Editing a nanobody against an IrrE N-terminal-like protein

The nanobody covered a patch of strands and loops near the end of the target chain, together with parts of the neighbouring helices. The target was an IrrE N-terminal-like domain-containing protein from Eubacteriales. All structures and changes in binding came from computation, not experiment.

Target sequence: MNKFEILLQETERYNISVKEKNLQSKAKGLCKGNKIAINNKLKTISEKSCVLAEELGHYHRTVGNITDQTNIKNRKQEIKARRWGYEKLVGLVNIINAFEYGAHTLFEMTEYLEVTEEFLNNSLNYYRKKYGISCEIDSYIIYFEPNLSILKLLQAKD

Starting nanobody: QVQLQESGGGLVQAGGSLRLSCTTSGFTASFKYNSWFRQAPGEEREFVGEIDIPTGPPRYADSVKGRFTISRDNAKNTFYLQMNSLKTEDTAVYYCARSHISLARALFFFNPPWGQGTQVTVSS

Predicted structure:
Amino acid sequence: MNKFEILLQETERYNISVKEKNLQSKAKGLCKGNKIAINNKLKTISEKSCVLAEELGHYHRTVGNITDQTNIKNRKQEIKARRWGYEKLVGLVNIINAFEYGAHTLFEMTEYLEVTEEFLNNSLNYYRKKYGISCEIDSYIIYFEPNLSILKLLQAKD
Amino acid sequence: QVQLQESGGGLVQAGGSLRLSCTTSGFTASFKYNSWFRQAPGEEREFVGEIDIPTGPPRYADSVKGRFTISRDNAKNTFYLQMNSLKTEDTAVYYCARSHISLARALFFFNPPWGQGTQVTVSS
């Protein structure tokens, strides 16, 4: 089951309707209430997964608010929804799992995570701003500067 | 915005000496470990030594104990690897690193946070 299909299963649990439609604007997706539309011009499963995750982020951040008008609070909620998508598809544990699977390049990492390069880069920029140069998780150190780097620390031997 | 730059490598005969330098910028004080690693062609990078700022005892791989010494110039954000009694087995690209925690037992799996490295070649 690919990442897009996993996200679709999640939408079923929330009773969210997801449909692929021709969107006239430059918008890649739209979330209004419990309905998500994905632009049918998207070419790859990775593109669809990224868009769906961001629209799910909008859903989770705007549940119960159907009058989302343009103002400064709405921009803050859009940022939070986008960050939700980053943590959903490119979580720190997901990065570690890609690394343990054998991804040795950013391209291989996007293939494992099933995301676009743009989405991966945006996620990493988010983590660099959130954590700074590096963060430690379990027995790993993830560096976000100067570039994505992952180190595993061994436990002391017997 | 962090930067590390290794220098001081070159060609030296077995039994000779070299001093490598690592100049750093952009790191915060919490990056208190200064480490050296090396990588020969076709091999994984291996730990050479590290020093804990401000005063932790230095720590070395068994293969270099007694021959290599790490030191630091706090005023210049620079740390050094003094290599004596060099052997042909020491031939490698040498890299420096800075970190929040010890890297003495680190495995390096993805694009380590190094500088460009400096080549050390020990001829017989």
């Amino acid at each position: 089951m690919n990442k897009f299909e996993i996200l679709l299963q999640e939408t079923e649990r929330y009773n969210i309707s997801v449909k692929e439609k021709n969107l006239q604007s430059k918008a890649k997706g739209l979330c209004k209430g419990n309905k998500i539309a994905i632009n049918n011009k998207l070419k790859t499963i990775s593109e669809k997964s990224c868009v769906l995750a961001e629209e799910l982020g909008h859903y989770h951040r705007t549940v119960g608010n159907i009058t989302d008008q343009t103002n400064i609070k709405n921009r803050k909620q859009e940022i939070k929804a986008r960050r939700w998508g980053y943590e959903k598809l490119v979580g720190l544990v997901n990065i570690i799992n890609a690394f343990e699977y054998g991804a040795h390049t950013l391209f291989e990492m996007t293939e494992y995570l099933e995301v676009t390069e743009e989405f991966l880069n945006n996620s990493l920029n988010y983590y660099r701003k959130k954590y700074g140069i590096s963060c430690e998780i379990d027995s790993y150190i993830i560096y976000f500067e100067p570039n994505l780097s992952i180190l595993k620390l061994l436990q002391a031997k017997d | 915005q962090v930067q590390l730059q290794e220098s001081g490598g070159g060609l030296v005969q077995a039994g000779g000496s070299l001093r490598l330098s690592c100049t750093t910028s952009g790191f915060t004080a919490s990056f208190k470990y200064n480490s050296w690693f090396r990588q020969a062609p076709g091999e994984e990078r291996e730990f050479v030594g590290e020093i804990d700022i401000p005063t932790g005892p230095p720590r070395y791989a068994d293969s270099v104990k007694g021959r290599f010494t790490i030191s630091r110039d706090n005023a210049k954000n620079t740390f050094y690897l003094q290599m004596n009694s060099l052997k042909t087995e020491d031939t490698a690209v040498y890299y420096c690193a800075r970190s929040h925690i010890s890297l003495a037992r680190a495995l390096f799996f993805f694009n380590p946070p190094w500088g460009q490295g400096t080549q050390v070649t020990v001829s017989s």

Numbering ran sequentially along each chain, with no antibody scheme. The binder's third variable loop, CDR3, formed backbone hydrogen bonds with target Ile150, Lys152 and Leu154, while its first variable loop, CDR1, and its amino terminus lay near target Ile133. Each trial edited the template, meaning the best binder so far.

Trial 1 changed isoleucine 101 to glycine, alanine 106 to valine and phenylalanine 109 to threonine, and computed binding went up. Binder position 101 let go of target Glu136 and Ile141, but the larger Val106 gained a hydrophobic contact with target Leu151. Binder Thr109 still met target Phe99 and added a hydrogen bond to the target's Ile150 backbone. No single edit could be credited, and all three entered the template.

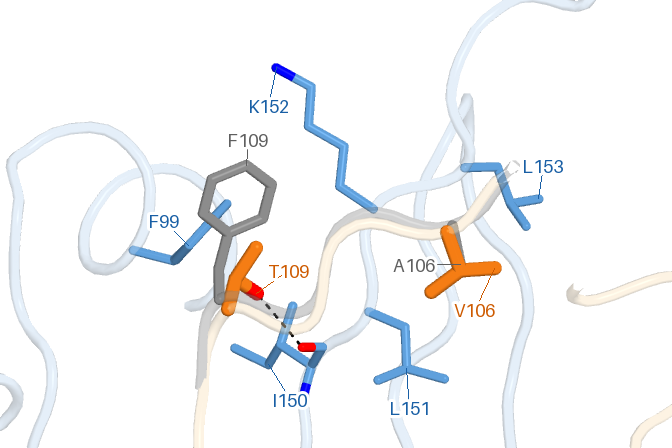
Phenylalanine 109 to threonine and alanine 106 to valine, with old side chains gray, new ones orange, and target residues including Phe99, Ile150 and Leu151 blue. Only one of the repeated predictions is pictured each time, with dashes for its possible hydrogen bonds; the discussion ignores those that don't recur across predictions.

Trial 2, phenylalanine 108 to asparagine with proline 112 to valine, ranked worse. Binder position 108 left target Leu151 for Phe99 and a backbone bond with Lys152, while position 112 stayed peripheral. The pose shifted, bringing binder His100 against target Tyr143 and pulling binder Val2 off target Ile133 and Glu145. The losses apparently outweighed the gains, and the template stood.

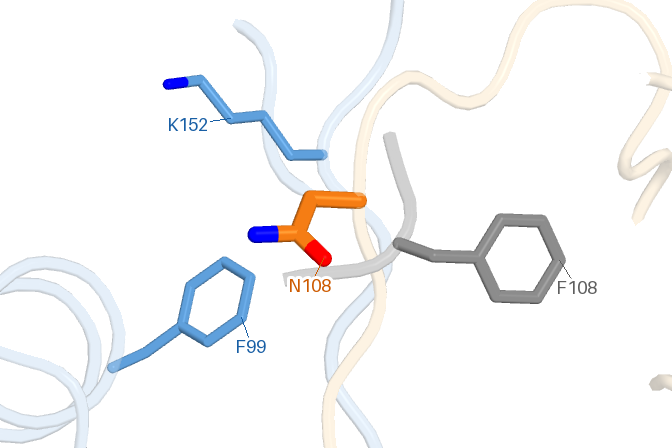
Phenylalanine 108 to asparagine near target Phe99 and Lys152, with the old binder laid onto the new pose.

In trial 3, serine 102 to glutamate, leucine 107 to histidine and threonine 109 to isoleucine scored below the template. No reliable complex emerged to explain why. Histidine may have suited target Leu154 less well than leucine had, and isoleucine lacked threonine's hydrogen-bonding hydroxyl.

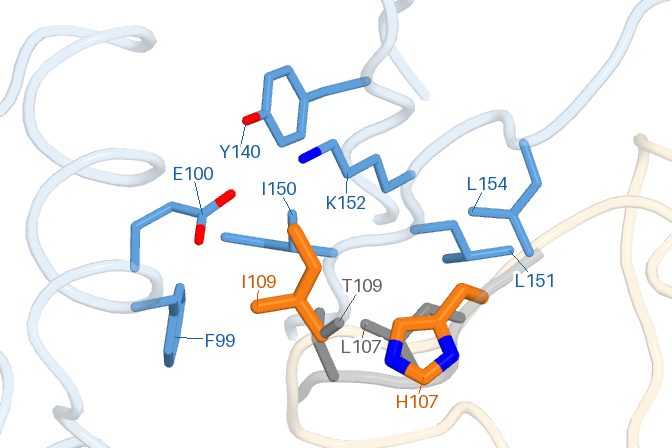
Threonine 109 to isoleucine and leucine 107 to histidine near target Phe99, Ile150 and Leu154.

Trial 4 changed phenylalanine 31 to leucine and arginine 105 to tryptophan, and computed binding fell sharply. Binder Phe31 had rested against target Ile133, and binder Arg105 had paired backbones with target Leu154. The variant could not be placed with confidence, leaving the cause open.

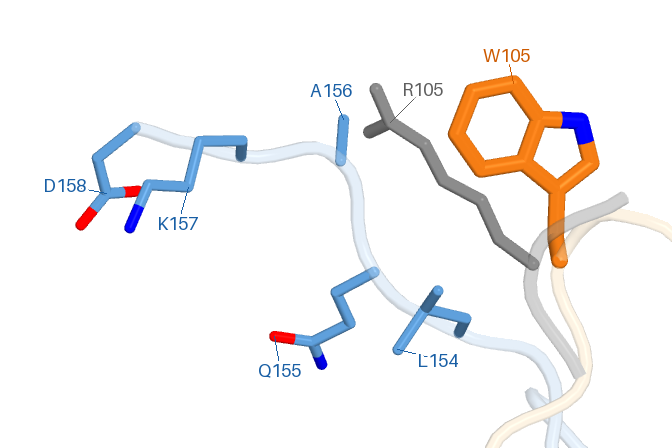
Arginine 105 to tryptophan beside target Leu154 through Asp158.

Trial 5 combined phenylalanine 27 to tryptophan, valine 106 to glutamine and phenylalanine 110 to histidine, and ranked far worse. Its pose was uncertain. The original side chains had met target Ile133, Leu151 and a pocket including Met109, Leu148 and Ile150, respectively. Polar replacements plausibly suited the latter two greasy sites poorly.

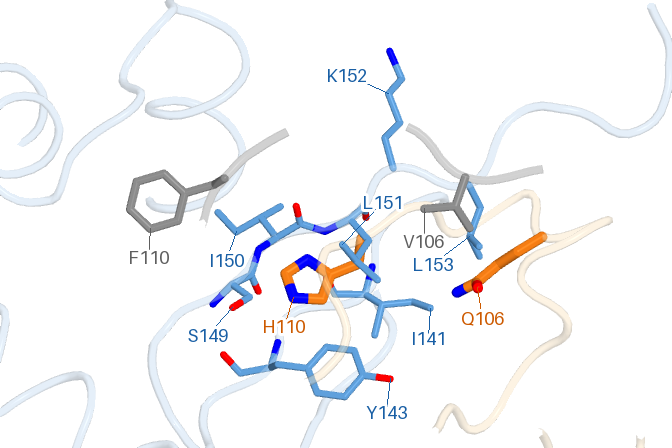
Phenylalanine 110 to histidine and valine 106 to glutamine near target Ile150 and Leu151, with the variant laid onto the earlier pose.

Arginine 98 to tryptophan and valine 106 to tyrosine, in trial 6, were expected to hurt greatly. The binder's Arg98 backbone had bonded to target Tyr143, and its Val106 had touched target Leu151. Large rings may have crowded these sites, though no dependable structure showed it.

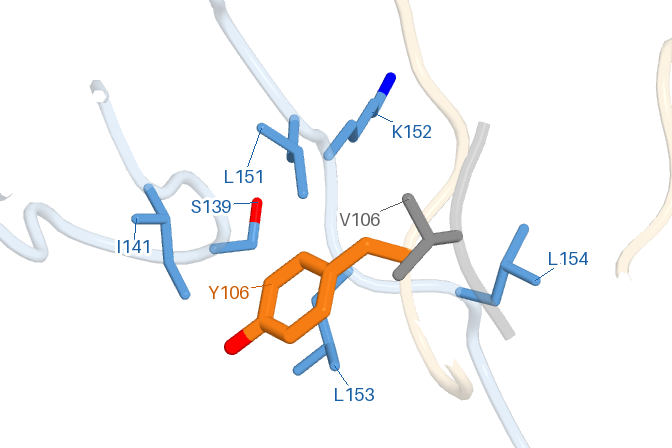
Valine 106 to tyrosine near target Ile141, Leu151 and Leu153.

Trial 7 changed phenylalanine 31 to tryptophan, threonine 109 to methionine and phenylalanine 110 to serine, making binding much less likely by the model. The arrangement was unresolved, but a small, polar serine could hardly have filled the pocket around binder Phe110. The other edits may also have contributed, and none was kept.

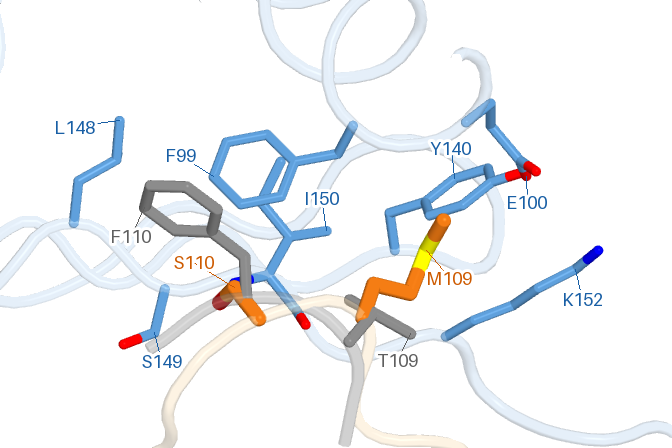
Phenylalanine 110 to serine and threonine 109 to methionine near target Phe99, Leu148 and Ile150.

Trial 8 joined histidine 100 to proline with phenylalanine 108 to asparagine and proline 112 to valine, and scored above the template. In a shifted pose, binder Pro100 lay against target Tyr143, binder Asn108 paired backbones with target Lys152, and binder Ser30 and Phe31 reached target Pro146. Binder Val2 again lost contacts. Only the proline separated this design from trial 2, so it made the difference in this setting, perhaps by stiffening the loop and offering the tyrosine a nonpolar ring. All three edits were carried forward.

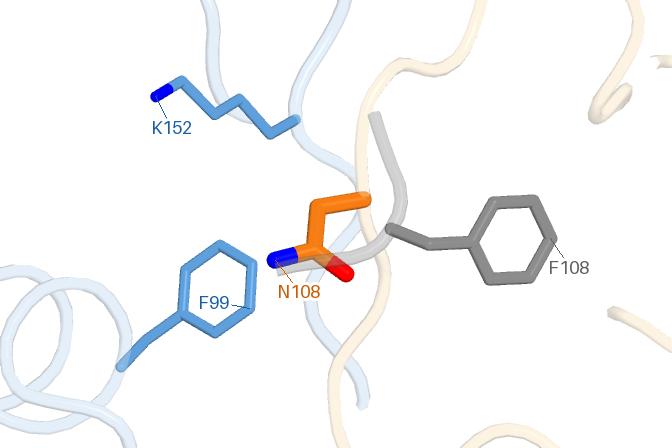
Phenylalanine 108 to asparagine beside target Phe99 and Lys152, with the old binder superimposed on the new pose.

With arginine 105 to asparagine and asparagine 108 to isoleucine, trial 9 ranked worse. Both positions kept their backbone bonds, to target Leu154 and Lys152 respectively, and the isoleucine touched target Lys152 as well as Phe99. These contacts did not explain the decline.

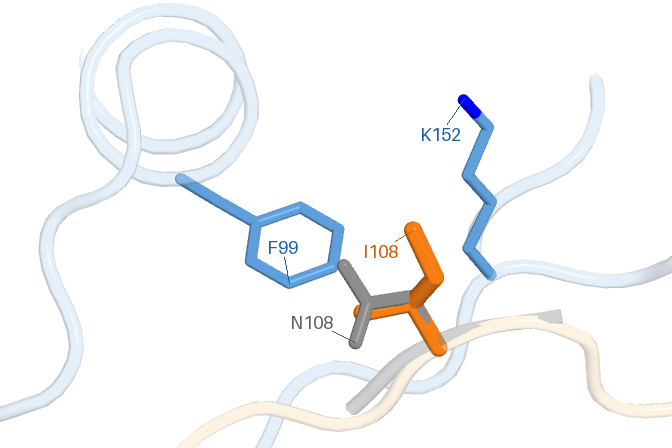
Asparagine 108 to isoleucine beside target Phe99 and Lys152.

Trial 10 changed glycine 101 to methionine, threonine 109 to histidine and phenylalanine 110 to isoleucine, and scored far below the template. No trustworthy pose was found. Isoleucine preserved the greasiness of binder Phe110 but not its flat ring, while the other edits added bulk near target Leu151. Either change could have spoiled the fit.

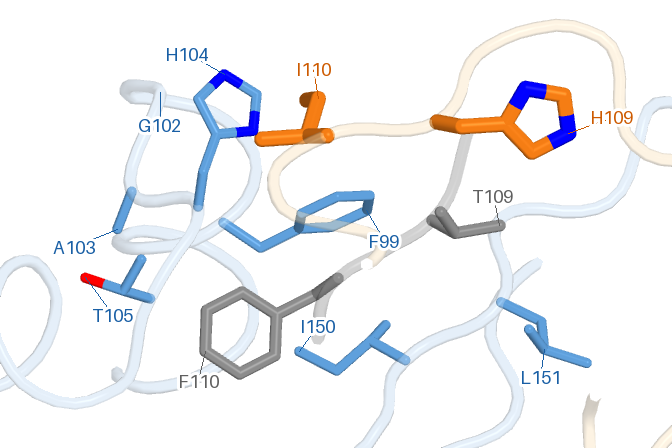
Phenylalanine 110 to isoleucine and threonine 109 to histidine near target Phe99, His104 and Leu151, with the variant laid onto the earlier pose.

In trial 11, glycine 101 to valine, leucine 107 to valine and threonine 109 to valine sent computed binding steeply down. The originals had lain along target Tyr143, Leu151, Lys152 and Leu154, but the new contacts were uncertain. One possibility was that the loop needed glycine's flexibility.

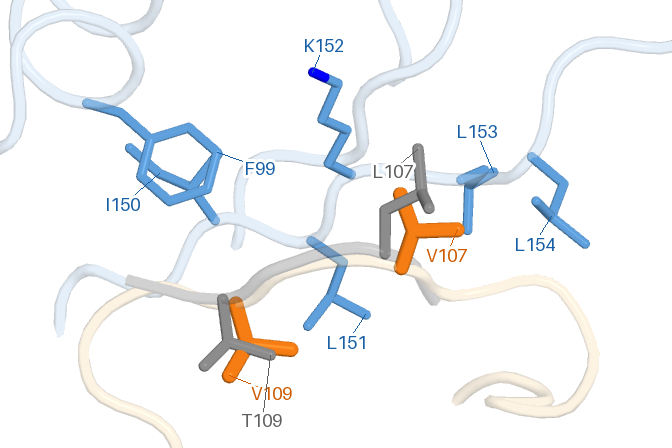
Leucine 107 to valine and threonine 109 to valine near target Leu151, Lys152 and Leu154.

Trial 12 paired leucine 107 to valine with asparagine 111 to glycine, and ranked better. Binder Val107 preserved the contacts with target Lys152 and Leu154, suggesting that it had not been the main problem in trial 11. Binder Gly111 gave up a hydrogen bond to target Leu148 but kept its backbone bond to target Ser149. No new contact explained the gain, though glycine may have eased backbone strain. Both edits joined the template.

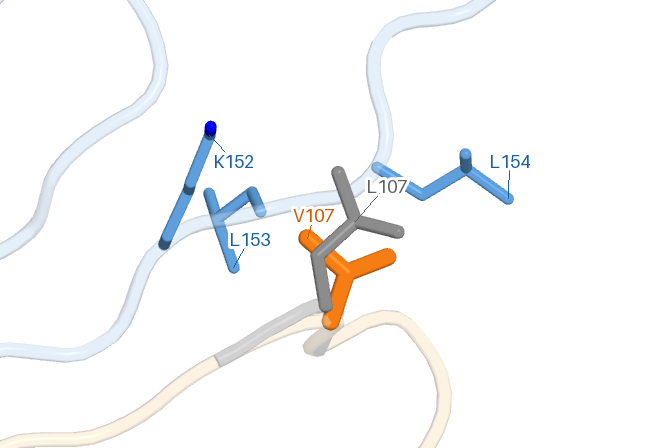
Leucine 107 to valine beside target Lys152, Leu153 and Leu154.

Alanine 29 to serine and phenylalanine 31 to asparagine left computed binding about level in trial 13. Binder position 29 had no lasting contact either way, and binder Asn31 met target Pro146 as the phenylalanine had, so a ring seemed dispensable there. The template was retained.

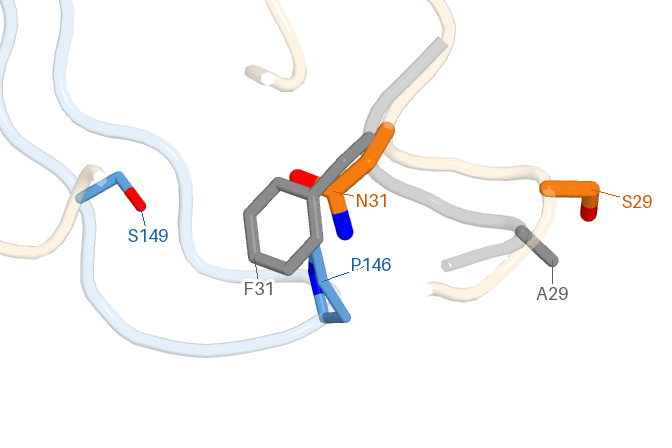
Phenylalanine 31 to asparagine and alanine 29 to serine, with target Pro146 and Ser149.

Trial 14, serine 102 to isoleucine with arginine 105 to lysine, ranked far worse. Binder Ser102 had only grazed target Leu151, and binder Arg105 had held target Leu154 through its backbone. Since lysine kept the charge, the branched isoleucine was a plausible culprit, but there was no credible pose to check.

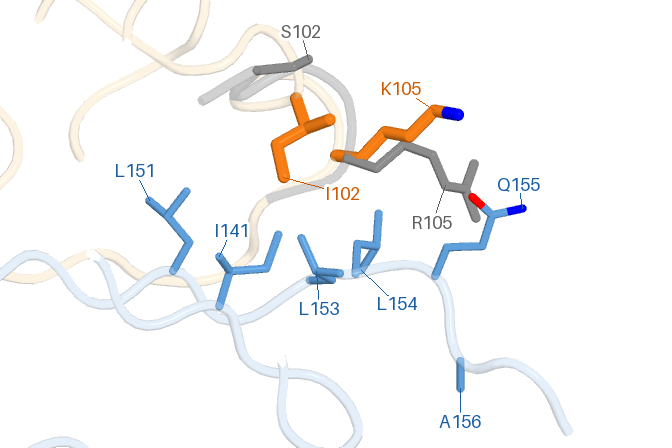
Arginine 105 to lysine and serine 102 to isoleucine near target Leu151 and Leu154.

Trial 15 changed proline 100 to leucine, serine 102 to aspartate and valine 112 to leucine, and was expected to hurt badly. The new leucines touched target Tyr143 and Leu151, respectively, while binder Asp102 had no stable partner and binder Ser30 left target Pro146. These modest differences hardly explained so large a drop, although losing proline's rigidity might have mattered.

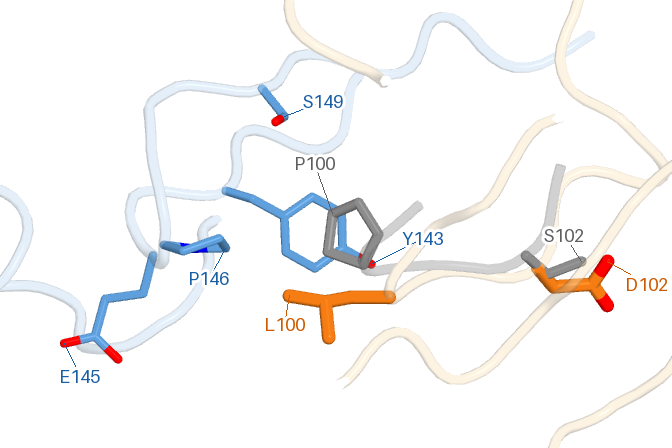
Proline 100 to leucine and serine 102 to aspartate, with target Tyr143 and Pro146.

In trial 16, serine 30 to tyrosine, leucine 103 to tryptophan and valine 112 to alanine scored far below the template. The binder shifted, its CDR1 left target Pro146, and its Trp103 lost the leucine's contact with target Leu151. New contacts with target Ile133, Tyr143 and Ser149 did not compensate. The larger rings may not have fitted the earlier pose.

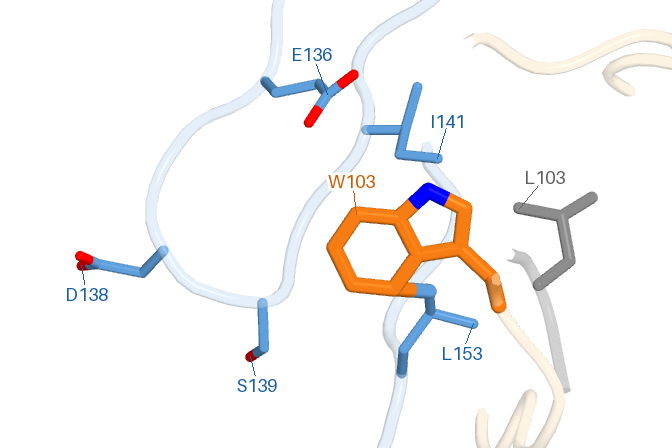
Leucine 103 to tryptophan, with target Glu136, Ile141 and Leu153 and the old binder laid onto the new pose.

Trial 17 changed serine 30 to glycine and arginine 105 to asparagine, and ranked about the same, so the template stayed. Binder Gly30 loosened its contact with target Pro146, while binder Asn105 kept the backbone bond to target Leu154. This tolerance hinted that isoleucine 108 had been the costly edit in trial 9.

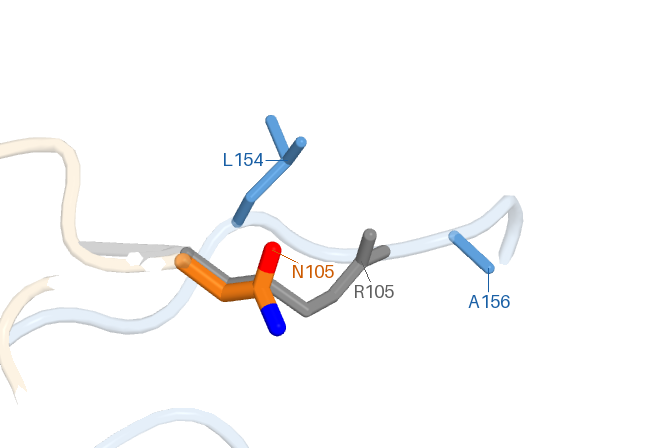
Arginine 105 to asparagine beside target Leu154 and Ala156.

Valine 107 to tryptophan and phenylalanine 110 to leucine, in trial 18, made binding far less likely by the model. The complex could not be modelled reliably. Leucine may have underfilled the pocket, or tryptophan may have crowded target Lys152 and Leu154.

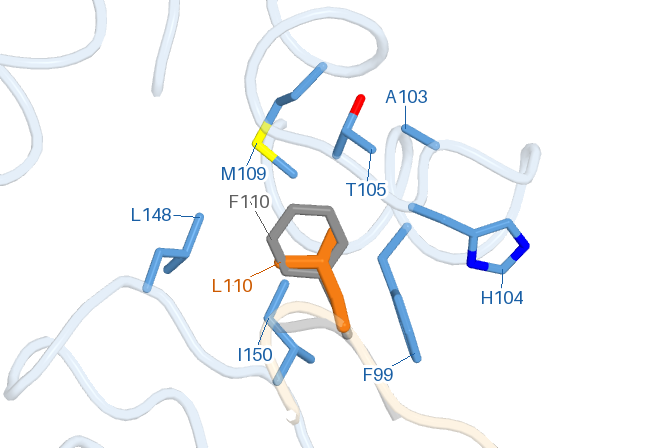
Phenylalanine 110 to leucine among target Phe99, Met109, Leu148 and Ile150.

The best design overall came from trial 12 and carried the edits of trials 1, 8 and 12. It ranked far better than the start, with a moderately confident predicted interface.

Final nanobody: QVQLQESGGGLVQAGGSLRLSCTTSGFTASFKYNSWFRQAPGEEREFVGEIDIPTGPPRYADSVKGRFTISRDNAKNTFYLQMNSLKTEDTAVYYCARSPGSLARVVNTFGVPWGQGTQVTVSS

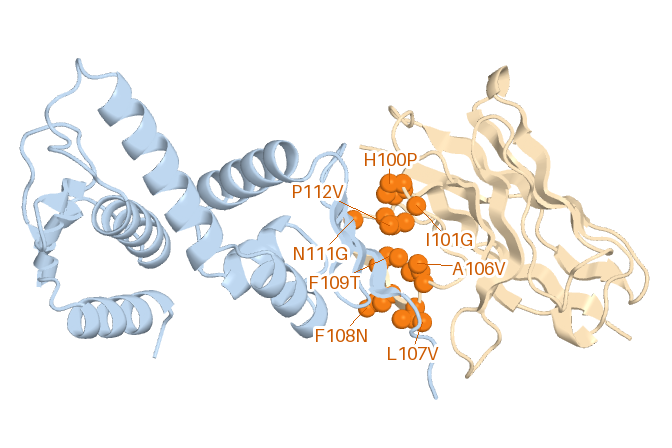
The whole final complex, with the target pale blue, the binder pale orange and side chains that differ from the start as orange spheres.

The predictions favored a CDR3 running along the target from Ser149 to Leu154, held by backbone hydrogen bonds from binder positions 105, 107, 108, 110 and 111. They favored phenylalanine at 110, seated among target Phe99, Leu106, Met109, Leu148 and Ile150. Every design replacing it fared far worse, although each also carried other edits. Moderately sized binder residues, Leu103, Val106 and Thr109, covered target Leu151, with binder Val107 against target Leu154, binder Asn108 against target Phe99 and binder Pro100 against target Tyr143.

The favored designs also kept binder positions 101, 102 and 111 small. Binder position 105 tolerated asparagine, and CDR1 accepted smaller residues near target Pro146. On the evidence of combined edits, the things to avoid were losing the ring at 110, enlarging 101 or 102, and introducing bulky aromatics at 103 or 105 through 107.